# A minibinder for a Ligilactobacillus DsbA family protein

Target sequence: MLDMYLFINPLGSTCYHTEQNILKLGDSLNEKINFNFVPLMNFKTINDVMCRMNIPLNNVDIRNRLSENIYHSSIDFKAASFQGKKKGRNFLLNVQQLVVNDQKDYNFETIKLAAQKSGLDWDIFEQDRHSKLAIEAFKQDQELATEMNVTEHPTIVVYDCSANNNSAYSFSGCESLDEIKKVLLSQRQQNSSGTSIMKLC

Starting binder: MKQKIIDFMYGLFYMIKKNADPEDYERAKKRFYKFLDKIEKSKDSDEKMKKEVRDFFKEAVSEAGLQMFFNVDDDMEDFLNN

Co-folded model of the target and the binder:
């Protein structure tokens, strides 16, 4: 069994493609995978998004608008997840389809459409996304990233629960499924008695 | 250089505004605009202004419990060199 933590930008195209690839990994390995999507937002992640968009880092208006949308989409994802892990994941993927593929703004219309497509109870979701509980859940996700030494997205942290001593591996950037499989299989074959933590660039 | 430093201050302060509890934000807001005025009028060297900005925001981030959102030293260095 693998426990996977996927640190993501809810509105990011790079994270969208990485997420799709990782969801296929369980089928390819024929192994149970526990997926945990973790929204990550910090000053560095906003800079990285702006650089990828070729926007000067000192464009305060665009920086603030990106921060606003990433913040709210992260909280909305946590709120959706209060109705179930699978519904929360579906909300995230539907938001990304609408925003990344369909080029919609992250506004009330888009949020409501994503919630409907995900089978969320709208009245509960509307309350939860404005709640202190959703904000606190988001802040706890940022603390988790700090504990795992994750400062950027996409980042994948994999705990191989079938390995001795609970081996953990970190994959930064747009790692392919083949690279992740290669590392997991190699470590399982070599490491029969020791803990191994490896950080991939 | 001064304008880049001020742009960094606004960018970082916006994230404090977004993530801080209302009471912490109102306290930070008063301190920020007073400090911003000091930097705008400053005749200090770039390095002295950078040090003052780092120290101000390290304290502000810590007081608001927002350490998970920032590495002020690295964030400032990367921002000013880009």
């Amino acid at each position: 069994m693998l426990d996977m933590y996927l640190f993501i930008n809810p509105l990011g195209s790079t994270c969208y493609h990485t997420e799709q690839n990782i969801l296929k990994l369980g089928d390819s390995l024929n192994e149970k995978i526990n997926f945990n999507f973790v929204p990550l937002m910090n000053f560095k992640t906003i800079n990285d998004v702006m650089c990828r968009m070729n926007i000067p880092l000192n464009n305060v208006d665009i920086r603030n608008r990106l921060s606003e949308n990433i913040y709210h989409s992260s909280i909305d994802f946590k709120a959706a997840s209060f109705q179930g892990k699978k519904k929360g994941r579906n909300f995230l993927l539907n938001v990304q389809q609408l925003v990344v593929n369909d080029q919609k703004d992250y506004n009330f219309e888009t949020i409501k459409l994503a919630a409907q497509k995900s089978g969320l109870d709208w009245d509960i979701f509307e309350q939860d996304r404005h709640s202190k509980l959703a904000i606190e859940a988001f802040k706890q996700d940022q603390e988790l990233a700090t504990e795992m030494n994750v400062t950027e997205h996409p980042t994948i942290v994999v705990y191989d629960c079938s390995a001795n001593n609970n081996s953990a591996y970190s994959f930064s950037g747009c790692e392919s499924l083949d690279e992740i499989k290669k590392v997991l299989l190699s470590q399982r074959q070599q490491n029969s008695s020791g803990t191994s933590i490896m950080k991939l660039c | 250089m001064k304008q880049k430093i001020i742009d960094f201050m606004y960018g970082l302060f916006y994230m404090i505004k977004k993530n801080a509890d209302p009471e912490d934000y109102e306290r930070a807001k008063k301190r920020f605009y007073k400090f911003l005025d000091k930097i705008e009028k400053s005749k200090d060297s770039d390095e002295k202004m950078k040090k003052e900005v780092r120290d101000f925001f390290k304290e502000a981030v810590s007081e608001a419990g927002l350490q998970m959102f920032f590495n002020v030293d690295d964030d400032m260095e990367d921002f000013l060199n880009n």

All structures here are computer models, and all binding outcomes are predicted from them rather than measured.

## The binder's loop and helix 1

Q: What does M68N, in a binder loop, do in the first round?

A: Predicted affinity falls, and the starting design remains the running best. Methionine lies against target Q142 and E143, whereas the shorter, polar asparagine makes a backbone hydrogen bond to target T146. Next door, binder F69 loses its packing on target M41 and F138 and its backbone hydrogen bond with target F43, suggesting that M68 helps position the loop.

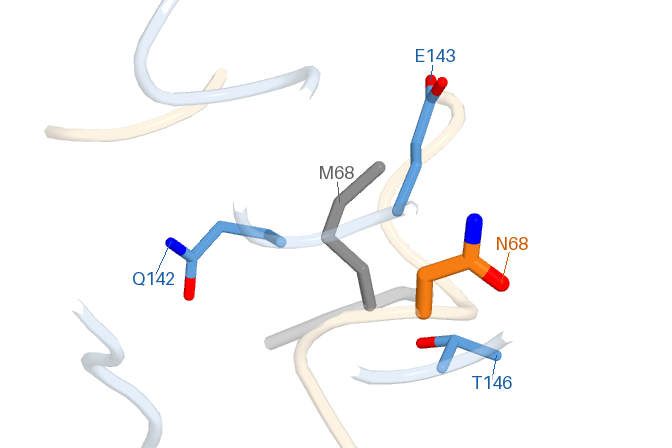
M68N, with the old side chain gray, the new one orange, and target Q142, E143 and T146 blue. Only one of the repeated predictions is pictured each time, with dashes for its possible hydrogen bonds; the text goes by what most predictions agree on, which may be fewer bonds.

Q: How does the neighboring mutation, F69Y, fare?

A: It underperforms in silico. Phenylalanine nestles against target M41, F138 and Q142, but with tyrosine the model cannot place the binder reliably. The added hydroxyl may be hard to accommodate in these partly nonpolar surroundings.

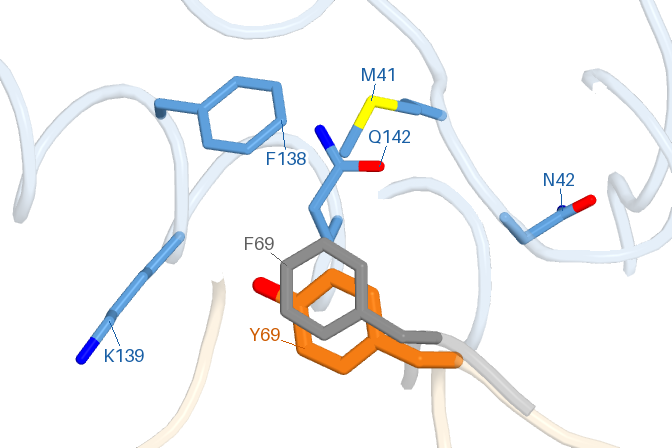
F69Y beside target M41, F138 and Q142.

Q: What happens with L12P, in binder helix 1?

A: It is predicted to bind better and becomes the running best. Leucine only grazes target F43, and proline has no lasting contact. Elsewhere, binder M15 trades target N42 for M41 and Y71, binder G65 gains a backbone hydrogen bond to target K139, and binder Y14 lets go of target S67 and E68. Proline usually strains a helix, so the benefit may come from shedding leucine's bulk.

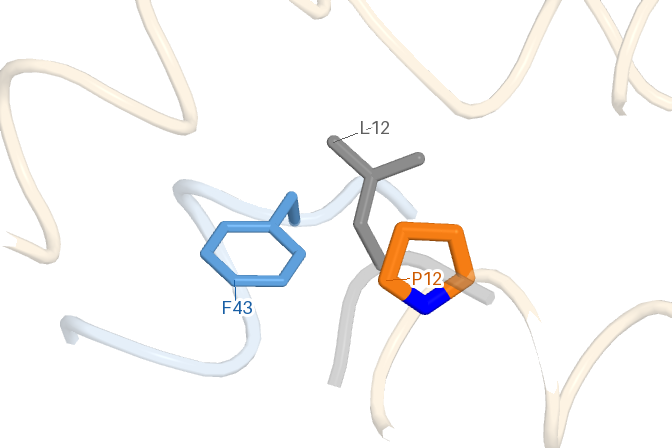
L12P shown with target F43.

## Helix 4 and the loop

Q: What does F79V do in binder helix 4?

A: Predicted affinity falls sharply. In the running best, the phenylalanine ring rests on target F43 and N58, while valine merely brushes target L57 and R63. The small, branched side chain probably cannot reach far enough to cover this patch.

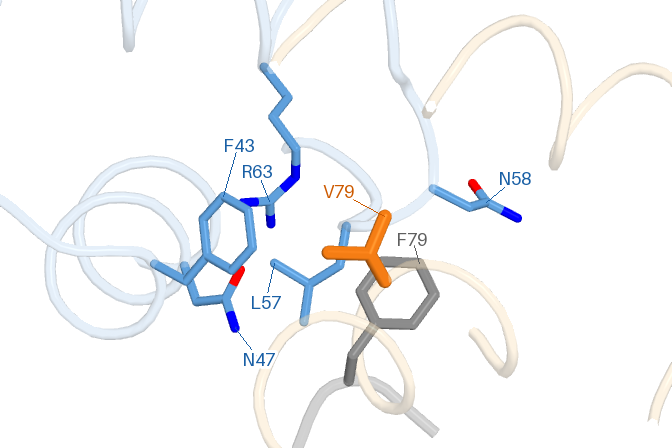
F79V among target F43, L57, N58 and R63.

Q: How does the binder loop respond to F69Q?

A: The variant is predicted to bind far worse. In the running best, F69 touches target M41, Y71, F138, K139 and Q142, and its backbone bonds to that of target F43. Glutamine yields no dependable bound arrangement, which suggests that a flexible amide cannot replace the ring as an anchor.

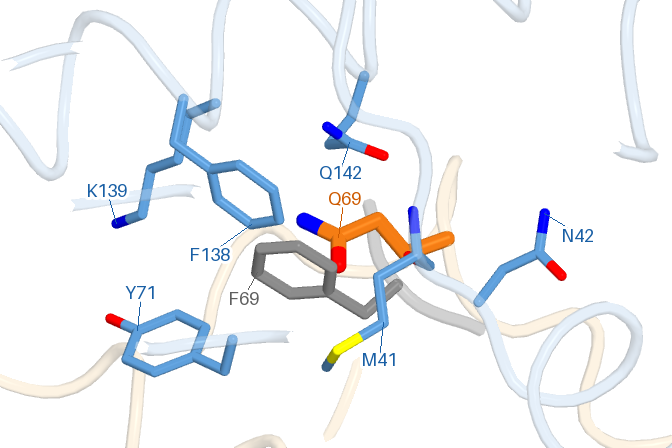
F69Q near target M41, Y71, F138 and Q142.

## Along helices 1 and 4

Q: What comes of K18L, toward the end of binder helix 1?

A: Predicted affinity rises, and K18L joins L12P in the running best. Lysine at this stage leans on target E68 without the salt bridge it had at the start. Leucine keeps that packing and adds target Y71, whose ring plausibly suits a nonpolar partner.

Binder Y14 also regains its hydrogen bond to target E68, binder D7 reaches target V60, and binder N19 switches from packing on target Y71 to hydrogen bonding with it. Binder F69, however, loses touch with target M41.

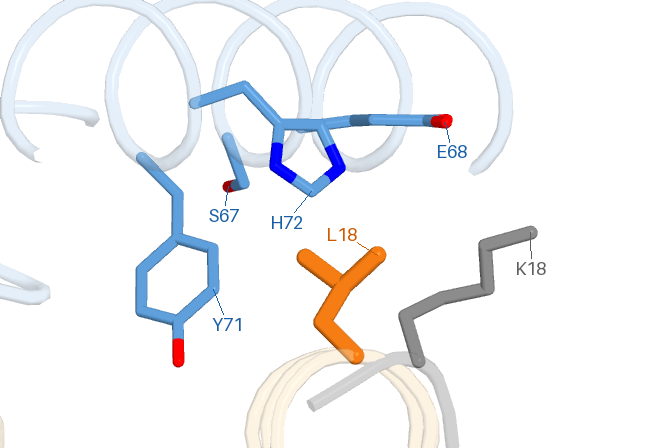
K18L alongside target S67, E68, Y71 and H72.

Q: Does D78E, in binder helix 4, make a difference?

A: Predicted affinity is essentially unchanged, so D78 stays. Aspartate has no persistent partner, and the longer glutamate brings its negative charge near target D48. Any repulsion between them appears to matter little.

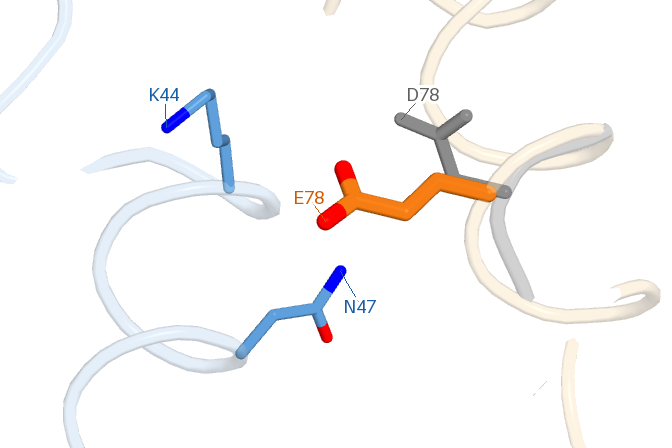
D78E with target K44 and N47.

Q: What about M15R, in binder helix 1?

A: It is expected to hurt badly. Methionine fits against target M41 and Y71, while arginine leaves the binder's placement uncertain. A likely cause is the cost of burying a large, charged group against a mostly nonpolar surface.

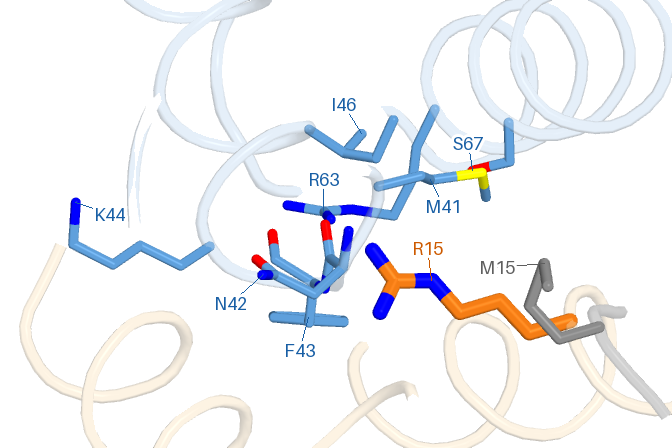
M15R laid onto the earlier design's pose, near target M41, N42, F43 and R63.

## Side chains of the loop and helix 1

Q: How does F69Y fare now that the binder carries P12 and L18?

A: It again underperforms in silico. This time tyrosine sits as phenylalanine does, against target F138, K139 and Q142, with the backbone hydrogen bond to target F43 intact. The contacts do not explain the loss.

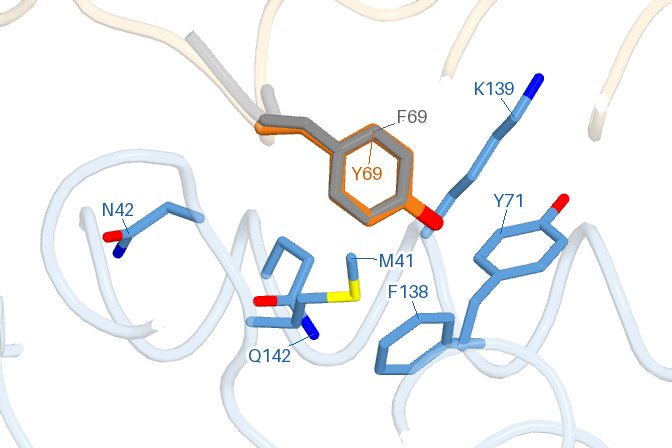
F69Y amid target Y71, F138, K139 and Q142.

Q: What does N19Y do at the end of binder helix 1?

A: It is predicted to bind worse. Asparagine's hydrogen bond to target Y71 gives way to ring packing on target Y71 and F138. Binder P12 and Y14 pick up target F43 and S67, respectively, but binder M15 slips from target M41 and Y71 to N42, and binder G65 loses its bond to target K139. The larger ring may push its neighbors into a less favorable fit.

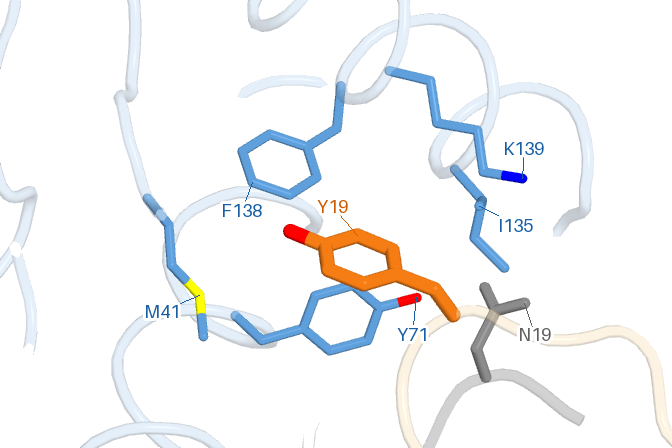
N19Y beside target Y71, F138 and K139.

Q: How does M15L, in the same helix, compare with the running best?

A: The two are about level in silico, and M15 is retained. Leucine meets target M41 and Y71 just as methionine does. Taken with the arginine round, this suggests that nonpolar character matters more here than exact shape.

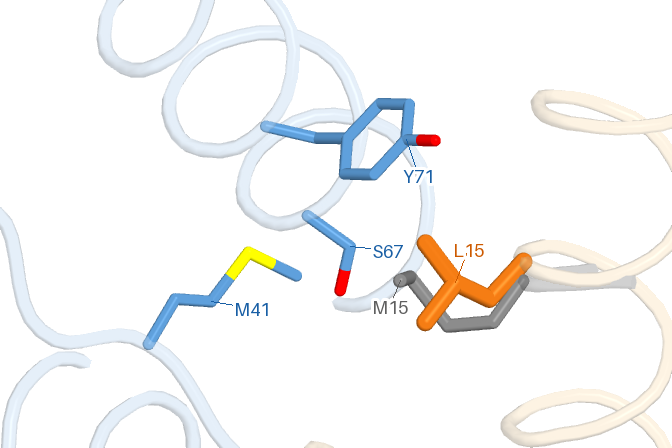
M15L with target M41, S67 and Y71.

Q: What follows from F8M, earlier in helix 1?

A: Predicted affinity falls. Phenylalanine presses on target F43, whereas methionine settles on target N58. Binder P12 and M15 move onto target F43, with M15 also exchanging target M41 and Y71 for N42, and binder D7 loses target V60. The rearrangement apparently does not make up for the missing contact between aromatic rings.

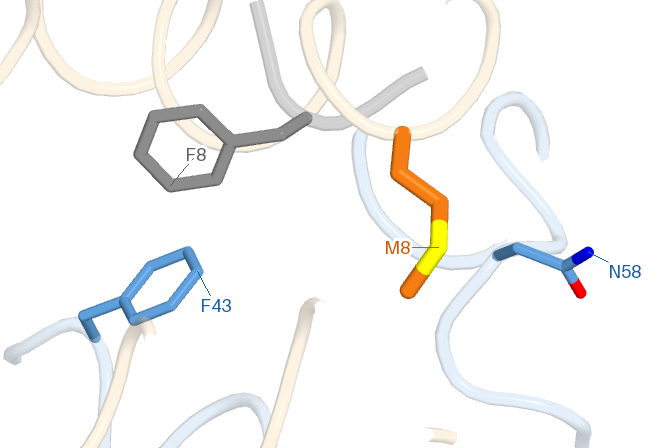
F8M next to target F43 and N58.

Q: What is the effect of P12A, one helical turn along?

A: It outperforms the running best in silico by a wide margin and takes its place. Proline has no stable contact and alanine only skims target F43, so the effect is probably indirect. Binder D7 gains a hydrogen bond to target N58, and binder M15 gains target N42 and F43. Meanwhile, target Y71 loses its packing with binder M15 and its hydrogen bond with binder N19, and binder G65 releases target K139.

One reading fits leucine, proline and alanine alike: this position favors a small residue, and alanine is small while restoring the backbone hydrogen bond donor that a regular helix uses.

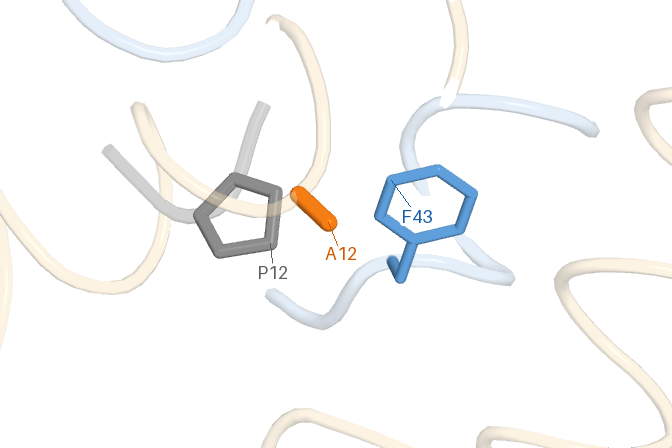
P12A shown with target F43.

## The faces of helix 4 and helix 1

Q: What does D75E do in binder helix 4?

A: It is expected to hurt. Aspartate rests on target F43, and glutamate keeps that contact while reaching target K44 and hydrogen bonding to target N47. Binder F69, though, loses target M41. That loss, or the cost of ordering a longer side chain, may outweigh the new interactions.

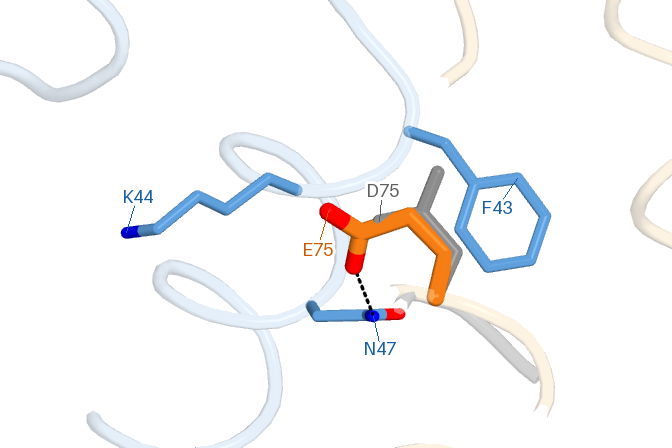
D75E near target F43, K44 and N47.

Q: And D78M, farther along that helix?

A: Predicted affinity holds about steady, and the mutation is not kept. Aspartate hardly reaches target N47 and L57, while methionine lies against both. Extra packing at this seemingly peripheral spot brings no clear return.

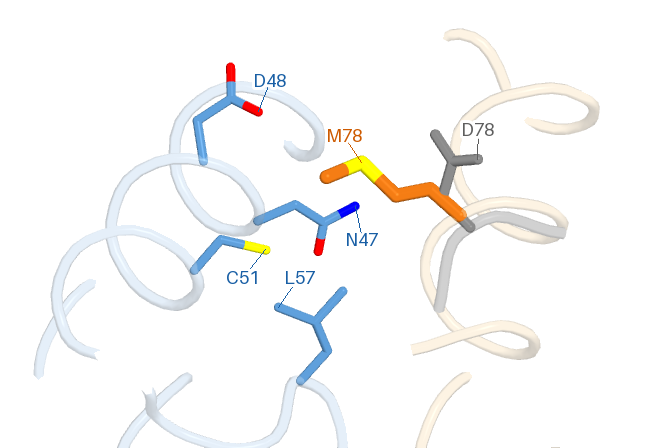
D78M beside target N47, D48, C51 and L57.

Q: How does the adjacent mutation, F79L, turn out?

A: It is predicted to bind about equally well, so F79 stays. Leucine preserves the packing on target F43, L57 and N58 and gives up only target R63. Set against the valine round, this implies that the position needs nonpolar reach more than an aromatic ring.

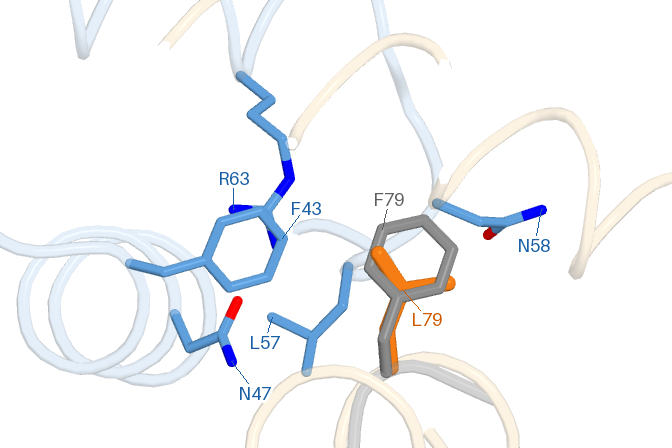
F79L among target F43, L57, N58 and R63.

Q: What does Y10F change in binder helix 1?

A: It is expected neither to help nor to hurt, and Y10 remains. Either ring sits against target V60, so the hydroxyl seems dispensable.

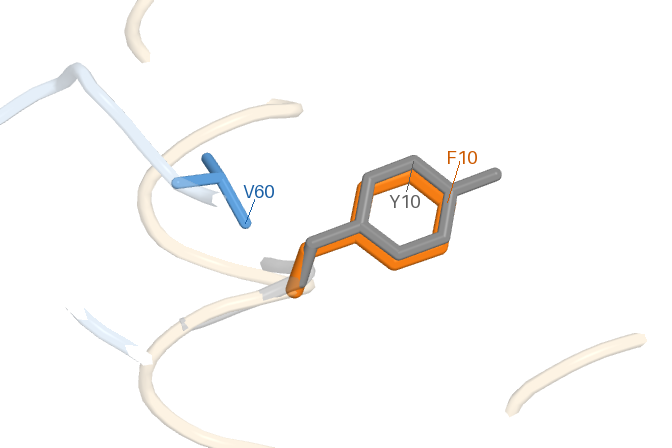
Y10F next to target V60.

## What this target wants from a binder

The best design overall differs from the start by L12A and K18L and is predicted to bind far better.

Final binder: MKQKIIDFMYGAFYMIKLNADPEDYERAKKRFYKFLDKIEKSKDSDEKMKKEVRDFFKEAVSEAGLQMFFNVDDDMEDFLNN

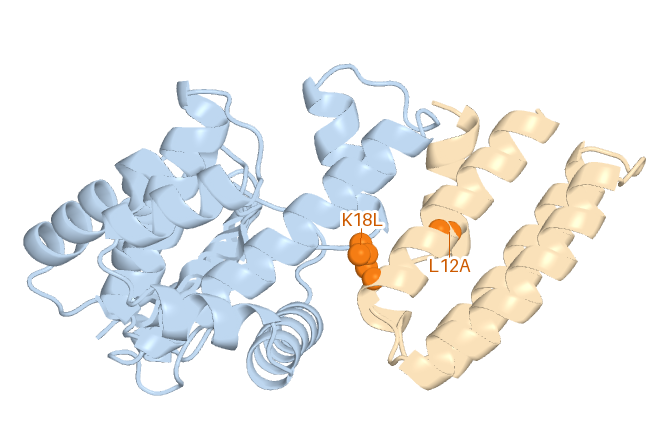
The whole final complex, with the target pale blue, the binder pale orange, and the side chains that differ from the start as orange spheres.

The predictions favor a binder that surrounds target F43, here with binder F8, M15, F70, D75 and F79. Within that group, position 8 prefers phenylalanine to methionine, position 15 accepts methionine or leucine, and position 79 accepts phenylalanine or leucine. In the binder loop, M68 appears to support F69, which bonds to the backbone of target F43 and sets its ring against target M41, F138 and Q142.

Along binder helix 1, the models favor alanine at 12, leucine at 18 against target E68 and Y71, and asparagine over tyrosine at 19. Binder D7 and Y14 supply hydrogen bonds to target N58 and E68, respectively, while binder positions 10 and 78 tolerate the mutations tried.

The predictions argue against giving the binder arginine at 15, asparagine at 68, a polar group at 69, a longer acid at 75 or a side chain as short as valine at 79.